The target was UPF0102 protein COW52_04010, from Bacteria, or possibly one domain of it.

Target sequence: MHNLILGKIGERKAIRYLRKHGYVILTTNYRTPLGEIDIIAREENTLVFIEVKTRSNDGYGLPQEAVDRRKQHRLIRMAHAFLNDRGDQGMTCRFDVVAVLIGAAGRTREIELIRDAFVESSE

Starting nanobody, numbered sequentially along the chain: QVQLQESGGGLVQAGGSLRLSCAAAGRISSIIAMGWFRQAPGKEREFVGTMLWRYGDTYYADSVKGRFIISRDNAKNTVYLQMNSLKPEDTAVYYCAAARSLGRIRRNPDYWGQGTQVTVSS

In silico complex, binder last:
């Protein structure tokens, strides 16, 4: 399966899953000069920045949930840009990961939501 | 546990420049973002600009964009506000602020300085 198509399928499945679990989707594929945030959502009074990780069944189980340090730094900077663009203030922020495993014929094999996958830090 | 102290305020002619400083002390490692705010007489406190502490990314209110520059001294725990092309409407008490979360810096910062007066005369 072409990686671009796999990523779009994974994002669509992640959005459906998030909505089922109480998230309100605010925007998807938010672009900045530093890159793109896959999903921005709200869970109750928390603003959540979400990375979607998708793997096909040709691999071994769910994709690695961890977001490497460089991506974490980029996500923090992009979240700062979003907050200053959209004016939403006073909300707690959180970074989540949705891991999606796609089986043959594009069927969802497994989805895992990792709340608070990493924290914003000045260290 | 974070203490902020502004300095550098004063009287300046319209068109002039001033640089404000904000020295941070205490548990600085908990800070994710710094910000500058101002309050003119009879007005609500308004956002001036913010800077990510570690990364240096800055954002400014439209009213000051292009005229004000936030920077920091890597060797010191000090943030600066360079104010250029000052106008009488920039007259206000300027506050330094800090937040432990990205969502708090523009409205509900965790820490505030005492403020420093800037007066821009015609």
């Amino acid at each position: 399966m072409h990686n671009l198509i796999l990523g779009k399928i994974g994002e669509r499945k992640a959005i459906r899953y998030l909505r089922k679990h109480g998230y309100v989707i605010l925007t998807t594929n938010y672009r900045t000069p530093l890159g793109e945030i896959d999903i921005i959502a709200r869970e109750e009074n928390t603003l959540v920045f979400i990375e979607v990780k998708t793997r096909s069944n040709d691999g071994y189980g769910l994709p690695q949930e961890a977001v490497d340090r460089r991506k974490q730094h980029r996500l923090i900077r992009m979240a700062h840009a979003f907050l200053n663009d959209r004016g939403d203030q006073g909300m707690t922020c959180r970074f989540d990961v949705v891991a999606v495993l796609i089986g043959a014929a594009g069927r969802t094999r497994e989805i895992e939501l990792i709340r608070d996958a990493f924290v914003e830090s000045s260290e | 546990q974070v203490q902020l102290q502004e300095s550098g305020g004063g009287l300046v002619q319209a068109g002039g420049s001033l640089r404000l400083s904000c020295a941070a002390a205490g548990r600085i490692s908990s800070i994710i973002a710094m910000g500058w705010f101002r309050q003119a007489p009879g007005k609500e406190r308004e956002f001036v600009g913010t800077m990510l502490w570690r990364y240096g990314d800055t954002y400014y209110a439209d009213s000051v964009k292009g005229r004000f520059i936030i920077s920091r001294d890597n060797a010191k725990n000090t943030v600066y506000l360079q104010m250029n092309s000052l106008k009488p409407e920039d007259t206000a008490v300027y506050y330094c602020a800090a937040a432990r979360s990205l969502g708090r810096i523009r409205r509900n910062p965790d820490y505030w300085g005492q403020g420093t007066q800037v007066t821009v005369s015609s």

All structures and binding outcomes here were estimated by computation, and none was measured.

## Variant 1: Leu102→Ile

The binder bearing Leu102→Ile, in CDR3, was predicted to engage the target more tightly than its parent, the starting design. Leucine had rested against the target's helical Ala79, His80 and Leu83, and against Glu120. Isoleucine kept the helix contacts and a backbone hydrogen bond to Glu120, though it no longer lay against that residue. The binder's Arg54 also gained a hydrogen bond to the backbone of target Ser122. Isoleucine is just as hydrophobic but branches closer to the backbone, a shape that may have suited the helix better. This variant became the parent.

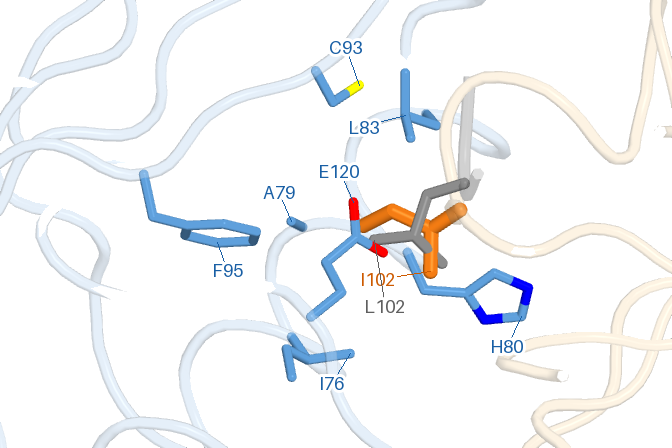
Leu102→Ile near target Ala79, His80, Leu83 and Glu120, with the old side chain gray, the new one orange and the target's residues blue. Here and below, any dashes link polar atoms that lie close in one sampled model; some don't hold up in repeat predictions, and the text doesn't count them.

## Variant 2: Ile32→Leu, Leu52→Tyr, Asn108→Lys

Grafting Ile32→Leu, Leu52→Tyr and Asn108→Lys onto the parent improved its predicted grip. In CDR1, Leu32 met the same target residues as isoleucine had, Glu120 through Ser122. In CDR2, Tyr52 gave up leucine's contact with target Arg77 but stayed against His80, to which the binder's Asp57 now hydrogen-bonded. In CDR3, Lys108 settled against target Gly90, which asparagine had only grazed. The binder's Ser101 lost its hydrogen bond to Glu120, and Arg54 its bond to Ser122. This comparison could not apportion credit among the edits, and all three were carried forward as the new parent.

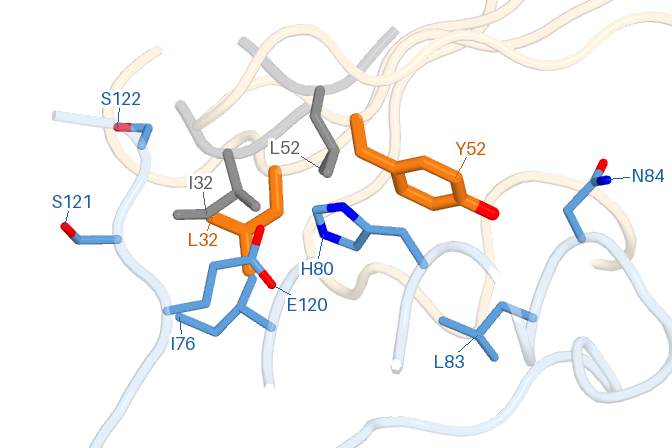
Ile32→Leu and Leu52→Tyr, with target His80, Glu120, Ser121 and Ser122.

## Variant 3: Tyr52→Leu

For the Tyr52→Leu reversion, the computed verdict was strongly detrimental. Leucine kept the contact with target His80 and regained Arg77, while the binder's Arg54 lost touch with target Glu120 and Glu123, and its Tyr55 with Ile76. Hydrogen bonds from Ser101 and Arg54 returned without rescuing the result. This isolated tyrosine's value in the parent: a flat aromatic ring probably fitted the histidine better, even though leucine reached more of the helix. Tyr52 was retained.

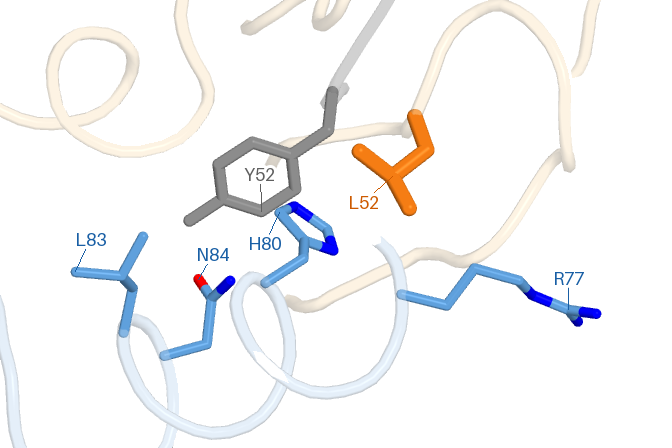
Tyr52→Leu beside target Arg77 and His80.

## Variant 4: Gly103→Thr

With Gly103→Thr in CDR3, the binder was expected to hold the target far less tightly than the parent did. Glycine had formed backbone-to-backbone hydrogen bonds with target Gly90 and Met91. Threonine bonded to the Met91 backbone and touched Leu83 and Cys93, but the Gly90 bond disappeared, as did the binder's Ser101 contacts with target Thr92 and Cys93. Glycine lets two backbones approach closely, and adding a side chain probably disturbed that fit. The edit was dropped.

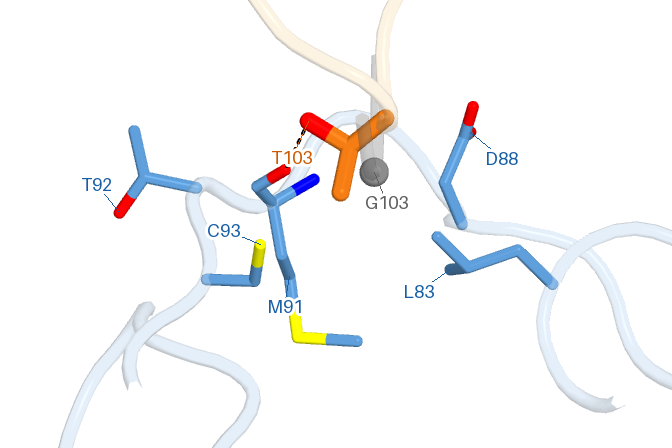
Gly103→Thr among target Leu83, Met91, Thr92 and Cys93.

## Variant 5: Leu32→Tyr, Arg104→Leu, Arg106→His

Adding Leu32→Tyr, Arg104→Leu and Arg106→His greatly loosened the predicted grip. No reliable binding arrangement emerged, so only the old contacts could be examined. Leu32 had lain along target Glu120 through Ser122. In CDR3, Arg104 had covered target Gly90 and Met91 and bonded to the Gly90 backbone, while Arg106 had bonded to Asn84 and Asp88. Shorter replacements might have lacked arginine's reach and hydrogen-bond donors, but the enlargement at position 32 could also have been responsible. The parent stood.

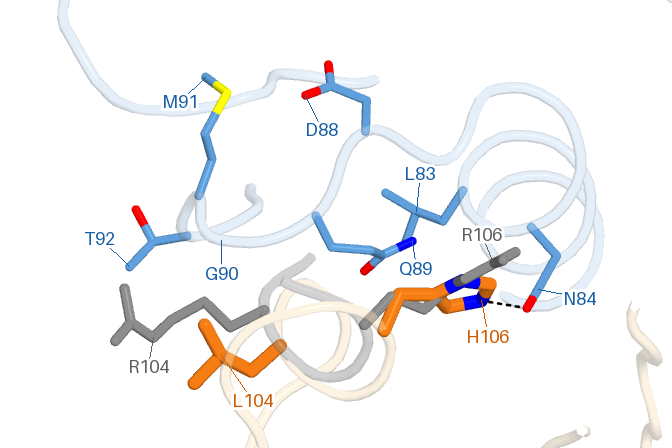
Arg104→Leu and Arg106→His, with target Asn84, Asp88, Gly90 and Met91.

## Variant 6: Ser101→His, Gly103→Trp, Arg104→His

The combination of Ser101→His, Gly103→Trp and Arg104→His was predicted to be very harmful, and the binder could not be placed with confidence. In the parent, these CDR3 residues had all hydrogen-bonded to the target's backbone between Gly90 and Cys93. Rings in place of serine and glycine plausibly crowded this close approach, although no single edit could be blamed. None was kept.

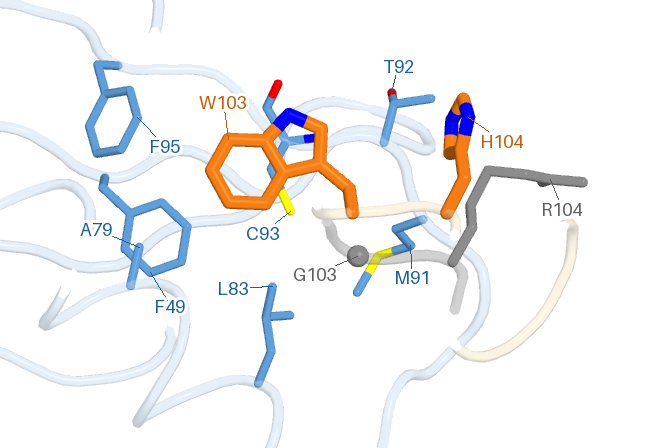
Gly103→Trp and Arg104→His near target Leu83, Met91, Thr92 and Cys93.

## Variant 7: Tyr55→Trp, Asp57→Tyr, Arg106→Glu

The binder carrying Tyr55→Trp, Asp57→Tyr and Arg106→Glu was modelled as engaging much more weakly than the parent, with no dependable placement. In CDR2, Tyr55 had hydrogen-bonded to target His73, and Asp57 had formed a salt bridge with Arg77 and a hydrogen bond with His80. An uncharged tyrosine could not replace that salt bridge, while Glu106 would have brought negative charge near target Asp88. Either mismatch may have contributed, and the set was discarded.

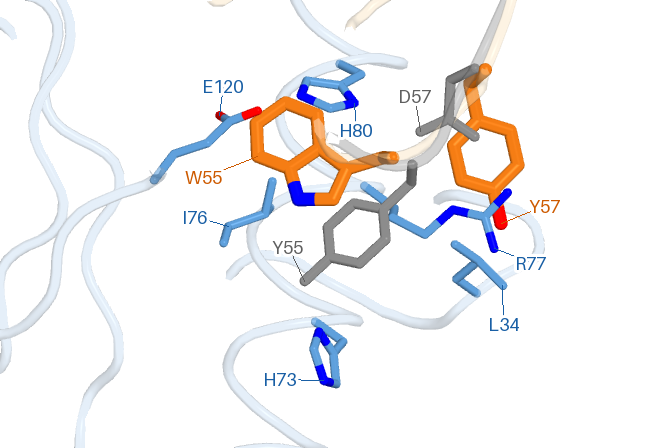
Tyr55→Trp and Asp57→Tyr laid onto the parent's pose, near target His73, Arg77 and His80.

## Variant 8: Tyr52→Leu, Ser101→Leu, Lys108→Leu

Introducing Tyr52→Leu, Ser101→Leu and Lys108→Leu sharply weakened the computed hold and left the binder's position uncertain. Tyr52→Leu had already been costly alone. Leu101 additionally lacked a hydroxyl to offer the backbone of target Met91 and Cys93, and Leu108 replaced the lysine that had met Gly90. The separate effects of these two edits remained unknown, and the parent was unchanged.

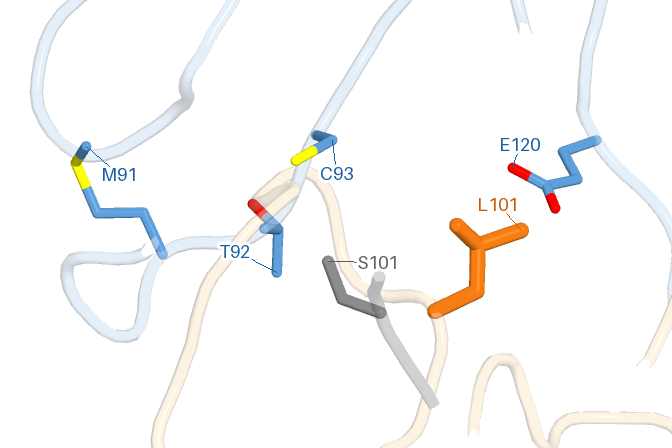
Ser101→Leu laid onto the parent's pose, beside target Met91, Thr92 and Cys93.

## Variant 9: Tyr55→Trp

On its own, Tyr55→Trp was predicted to be detrimental. Tryptophan preserved tyrosine's contacts with target His73, Ile76 and Arg77 and extended to His80, but lost the hydrogen bond to His73. The binder's Arg54 took up a bond to that histidine and left target Glu120. The broader ring apparently did not make up for this rearrangement or for the missing hydroxyl, so Tyr55 stayed.

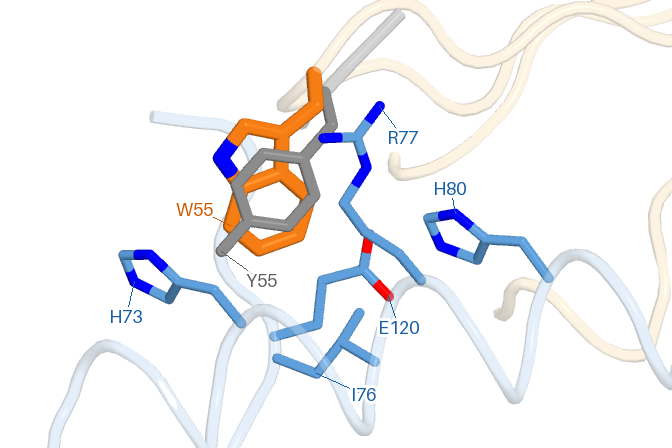
Tyr55→Trp against target His73, Ile76, Arg77 and His80.

## Variant 10: Tyr55→Ser, Ile102→Trp, Gly103→Lys

With Tyr55→Ser, Ile102→Trp and Gly103→Lys, expected binding fell far below the parent's, and no convincing complex was obtained. Serine removed the ring that had covered target His73, Ile76 and Arg77. Tryptophan added bulk where Ile102 had nestled against His80, Leu83 and Cys93, and lysine put a long side chain at the backbone pairing with Gly90 and Met91. Lost coverage and crowding were both plausible causes. These edits were not carried forward.

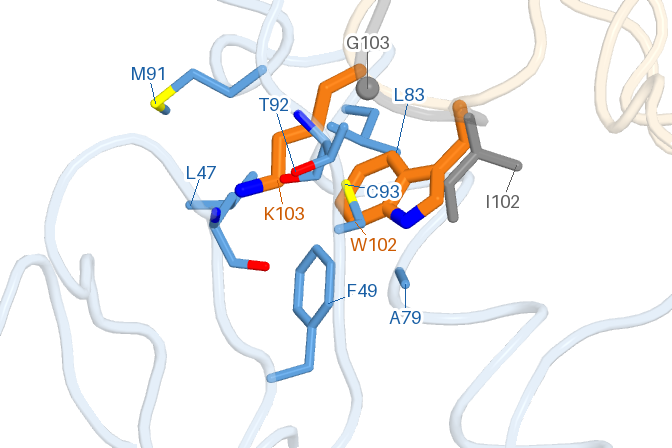
Ile102→Trp and Gly103→Lys laid onto the parent's pose, near target Leu83, Met91 and Cys93.

## Variant 11: Tyr52→Thr

Placing Tyr52→Thr on the parent loosened its modelled grip considerably. Threonine scarcely reached target His80, and the binder shifted. Its Tyr55 gained His80 but lost Ile76, its Leu32 left target Ser121, and its Arg54 left Glu120. A new hydrogen bond from the binder's Arg107 to the backbone of target Asp85 did not compensate. The ring at position 52 therefore seemed to help seat the whole binder, and it was kept.

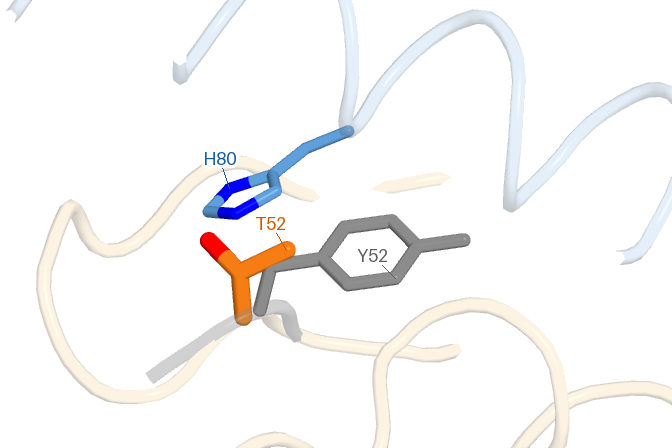
Tyr52→Thr beside target His80, with the parent laid onto the new pose.

## Variant 12: Tyr59→Gln

The prediction for Tyr59→Gln, in CDR2, was strongly unfavorable, with no trustworthy pose. Tyrosine had spread across His80, Ala81 and Asn84 on the target's helix. Glutamine can form hydrogen bonds, but it is flexible and offers much less flat surface, which was probably what this patch needed. The parent retained Tyr59.

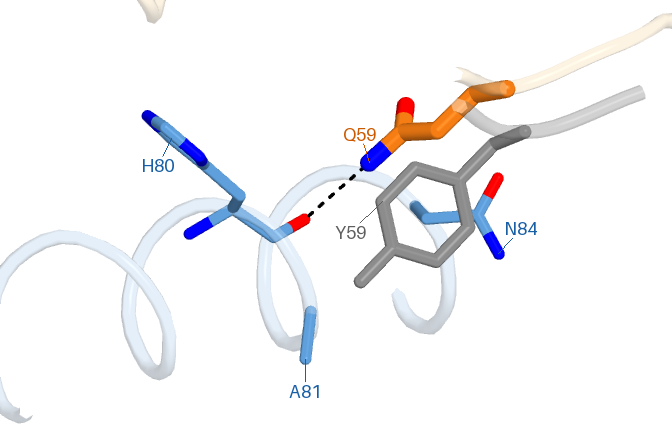
Tyr59→Gln by target His80, Ala81 and Asn84.

## Variant 13: Ser101→Gly

The binder bearing Ser101→Gly was predicted to engage less tightly than the parent. Serine had touched target Thr92 and hydrogen-bonded to the backbone of Met91 and Cys93, whereas glycine made no consistent contact. The losses spread along CDR3: Arg104 lost its bond to target Gly90 and its contact with Met91, and Arg106 lost a bond to Asn84. Serine's small polar side chain likely steadied the loop, and it was retained.

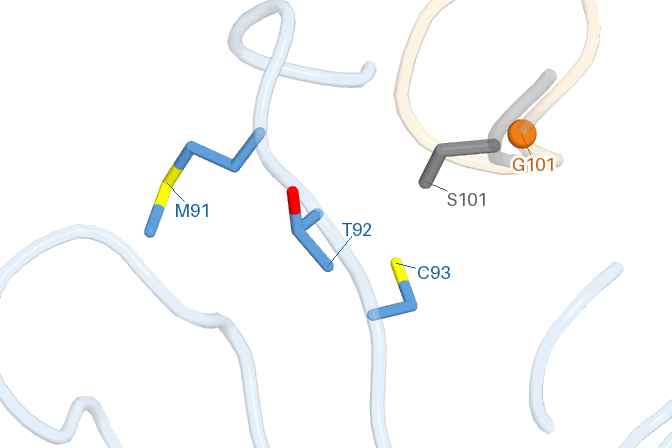
Ser101→Gly next to target Met91, Thr92 and Cys93.

## Variant 14: Tyr52→Gln

Grafting Tyr52→Gln onto the parent greatly reduced its expected grip, and the modelling did not settle on a credible complex. Like leucine and threonine, glutamine lacked the ring that had rested on target His80. With both nonpolar and polar substitutes faring poorly, aromatic shape was the likeliest requirement. The edit was set aside.

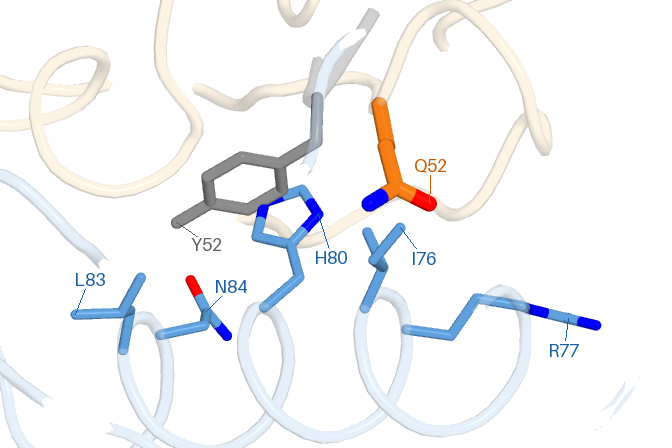
Tyr52→Gln near target Arg77, His80 and Leu83.

## Variant 15: Ile31→Val, Tyr52→Phe, Arg106→Ser

Together, Ile31→Val, Tyr52→Phe and Arg106→Ser were computed to be strongly detrimental. In CDR1, Val31 only brushed target Ser122, as isoleucine had. Phe52 kept the His80 contact and added Leu83. Ser106 hydrogen-bonded to target Asp88 but lost arginine's bonds to Asn84, along with its positive charge. That was the clearest loss, yet a role for Tyr52's hydroxyl or for position 31 could not be excluded. The parent was kept.

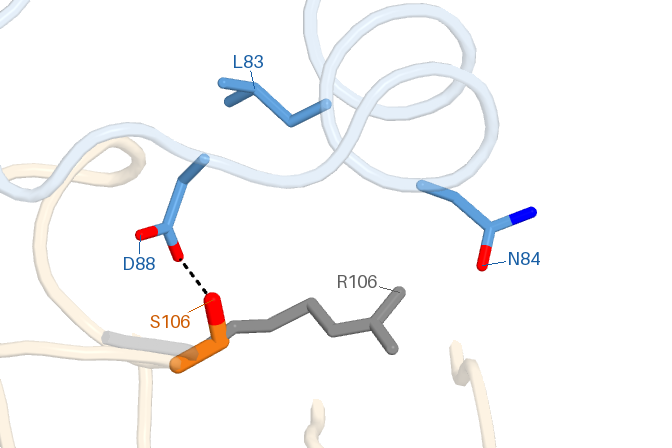
Arg106→Ser with target Leu83, Asn84 and Asp88.

## The resulting design

The best design overall was variant 2, which differed from the start by Ile32→Leu, Leu52→Tyr, Leu102→Ile and Asn108→Lys. Its predicted binding was far better than the starting nanobody's, and its modelled interface was moderately confident.

Final sequence: QVQLQESGGGLVQAGGSLRLSCAAAGRISSILAMGWFRQAPGKEREFVGTMYWRYGDTYYADSVKGRFIISRDNAKNTVYLQMNSLKPEDTAVYYCAAARSIGRIRRKPDYWGQGTQVTVSS

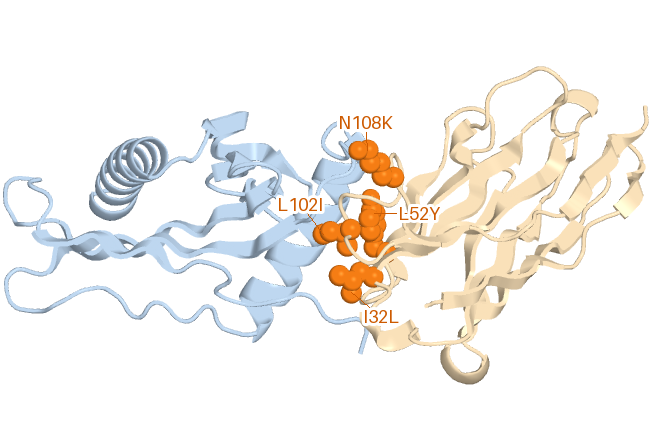
The whole final complex, with the target pale blue, the binder pale orange and the side chains that differ from the start as orange spheres.

Along the target's helix, the predictions favored tyrosines at binder positions 52, 55 and 59, covering His80, the His73 to Arg77 stretch, and Ala81 and Asn84. Beside them, isoleucine was preferred to leucine at binder position 102, against target Leu83. Along target Gly90 to Cys93, they favored a close backbone fit, with a small hydrogen-bonding serine at binder position 101 and glycine at 103.

The favored design also offered the acidic Asp57 to target Arg77, the long basic Arg104 and Lys108 to the Gly90 loop, Arg106 to Asn84 and Asp88, and the aliphatic Leu32 to Glu120 through Ser122. These positions were only edited in combination, so their individual needs were less certain. The predictions argued against non-aromatic residues at 52, glutamine at 59, tryptophan at 55, removing the side chain at 101 and adding one at 103, even where a replacement touched more of the target.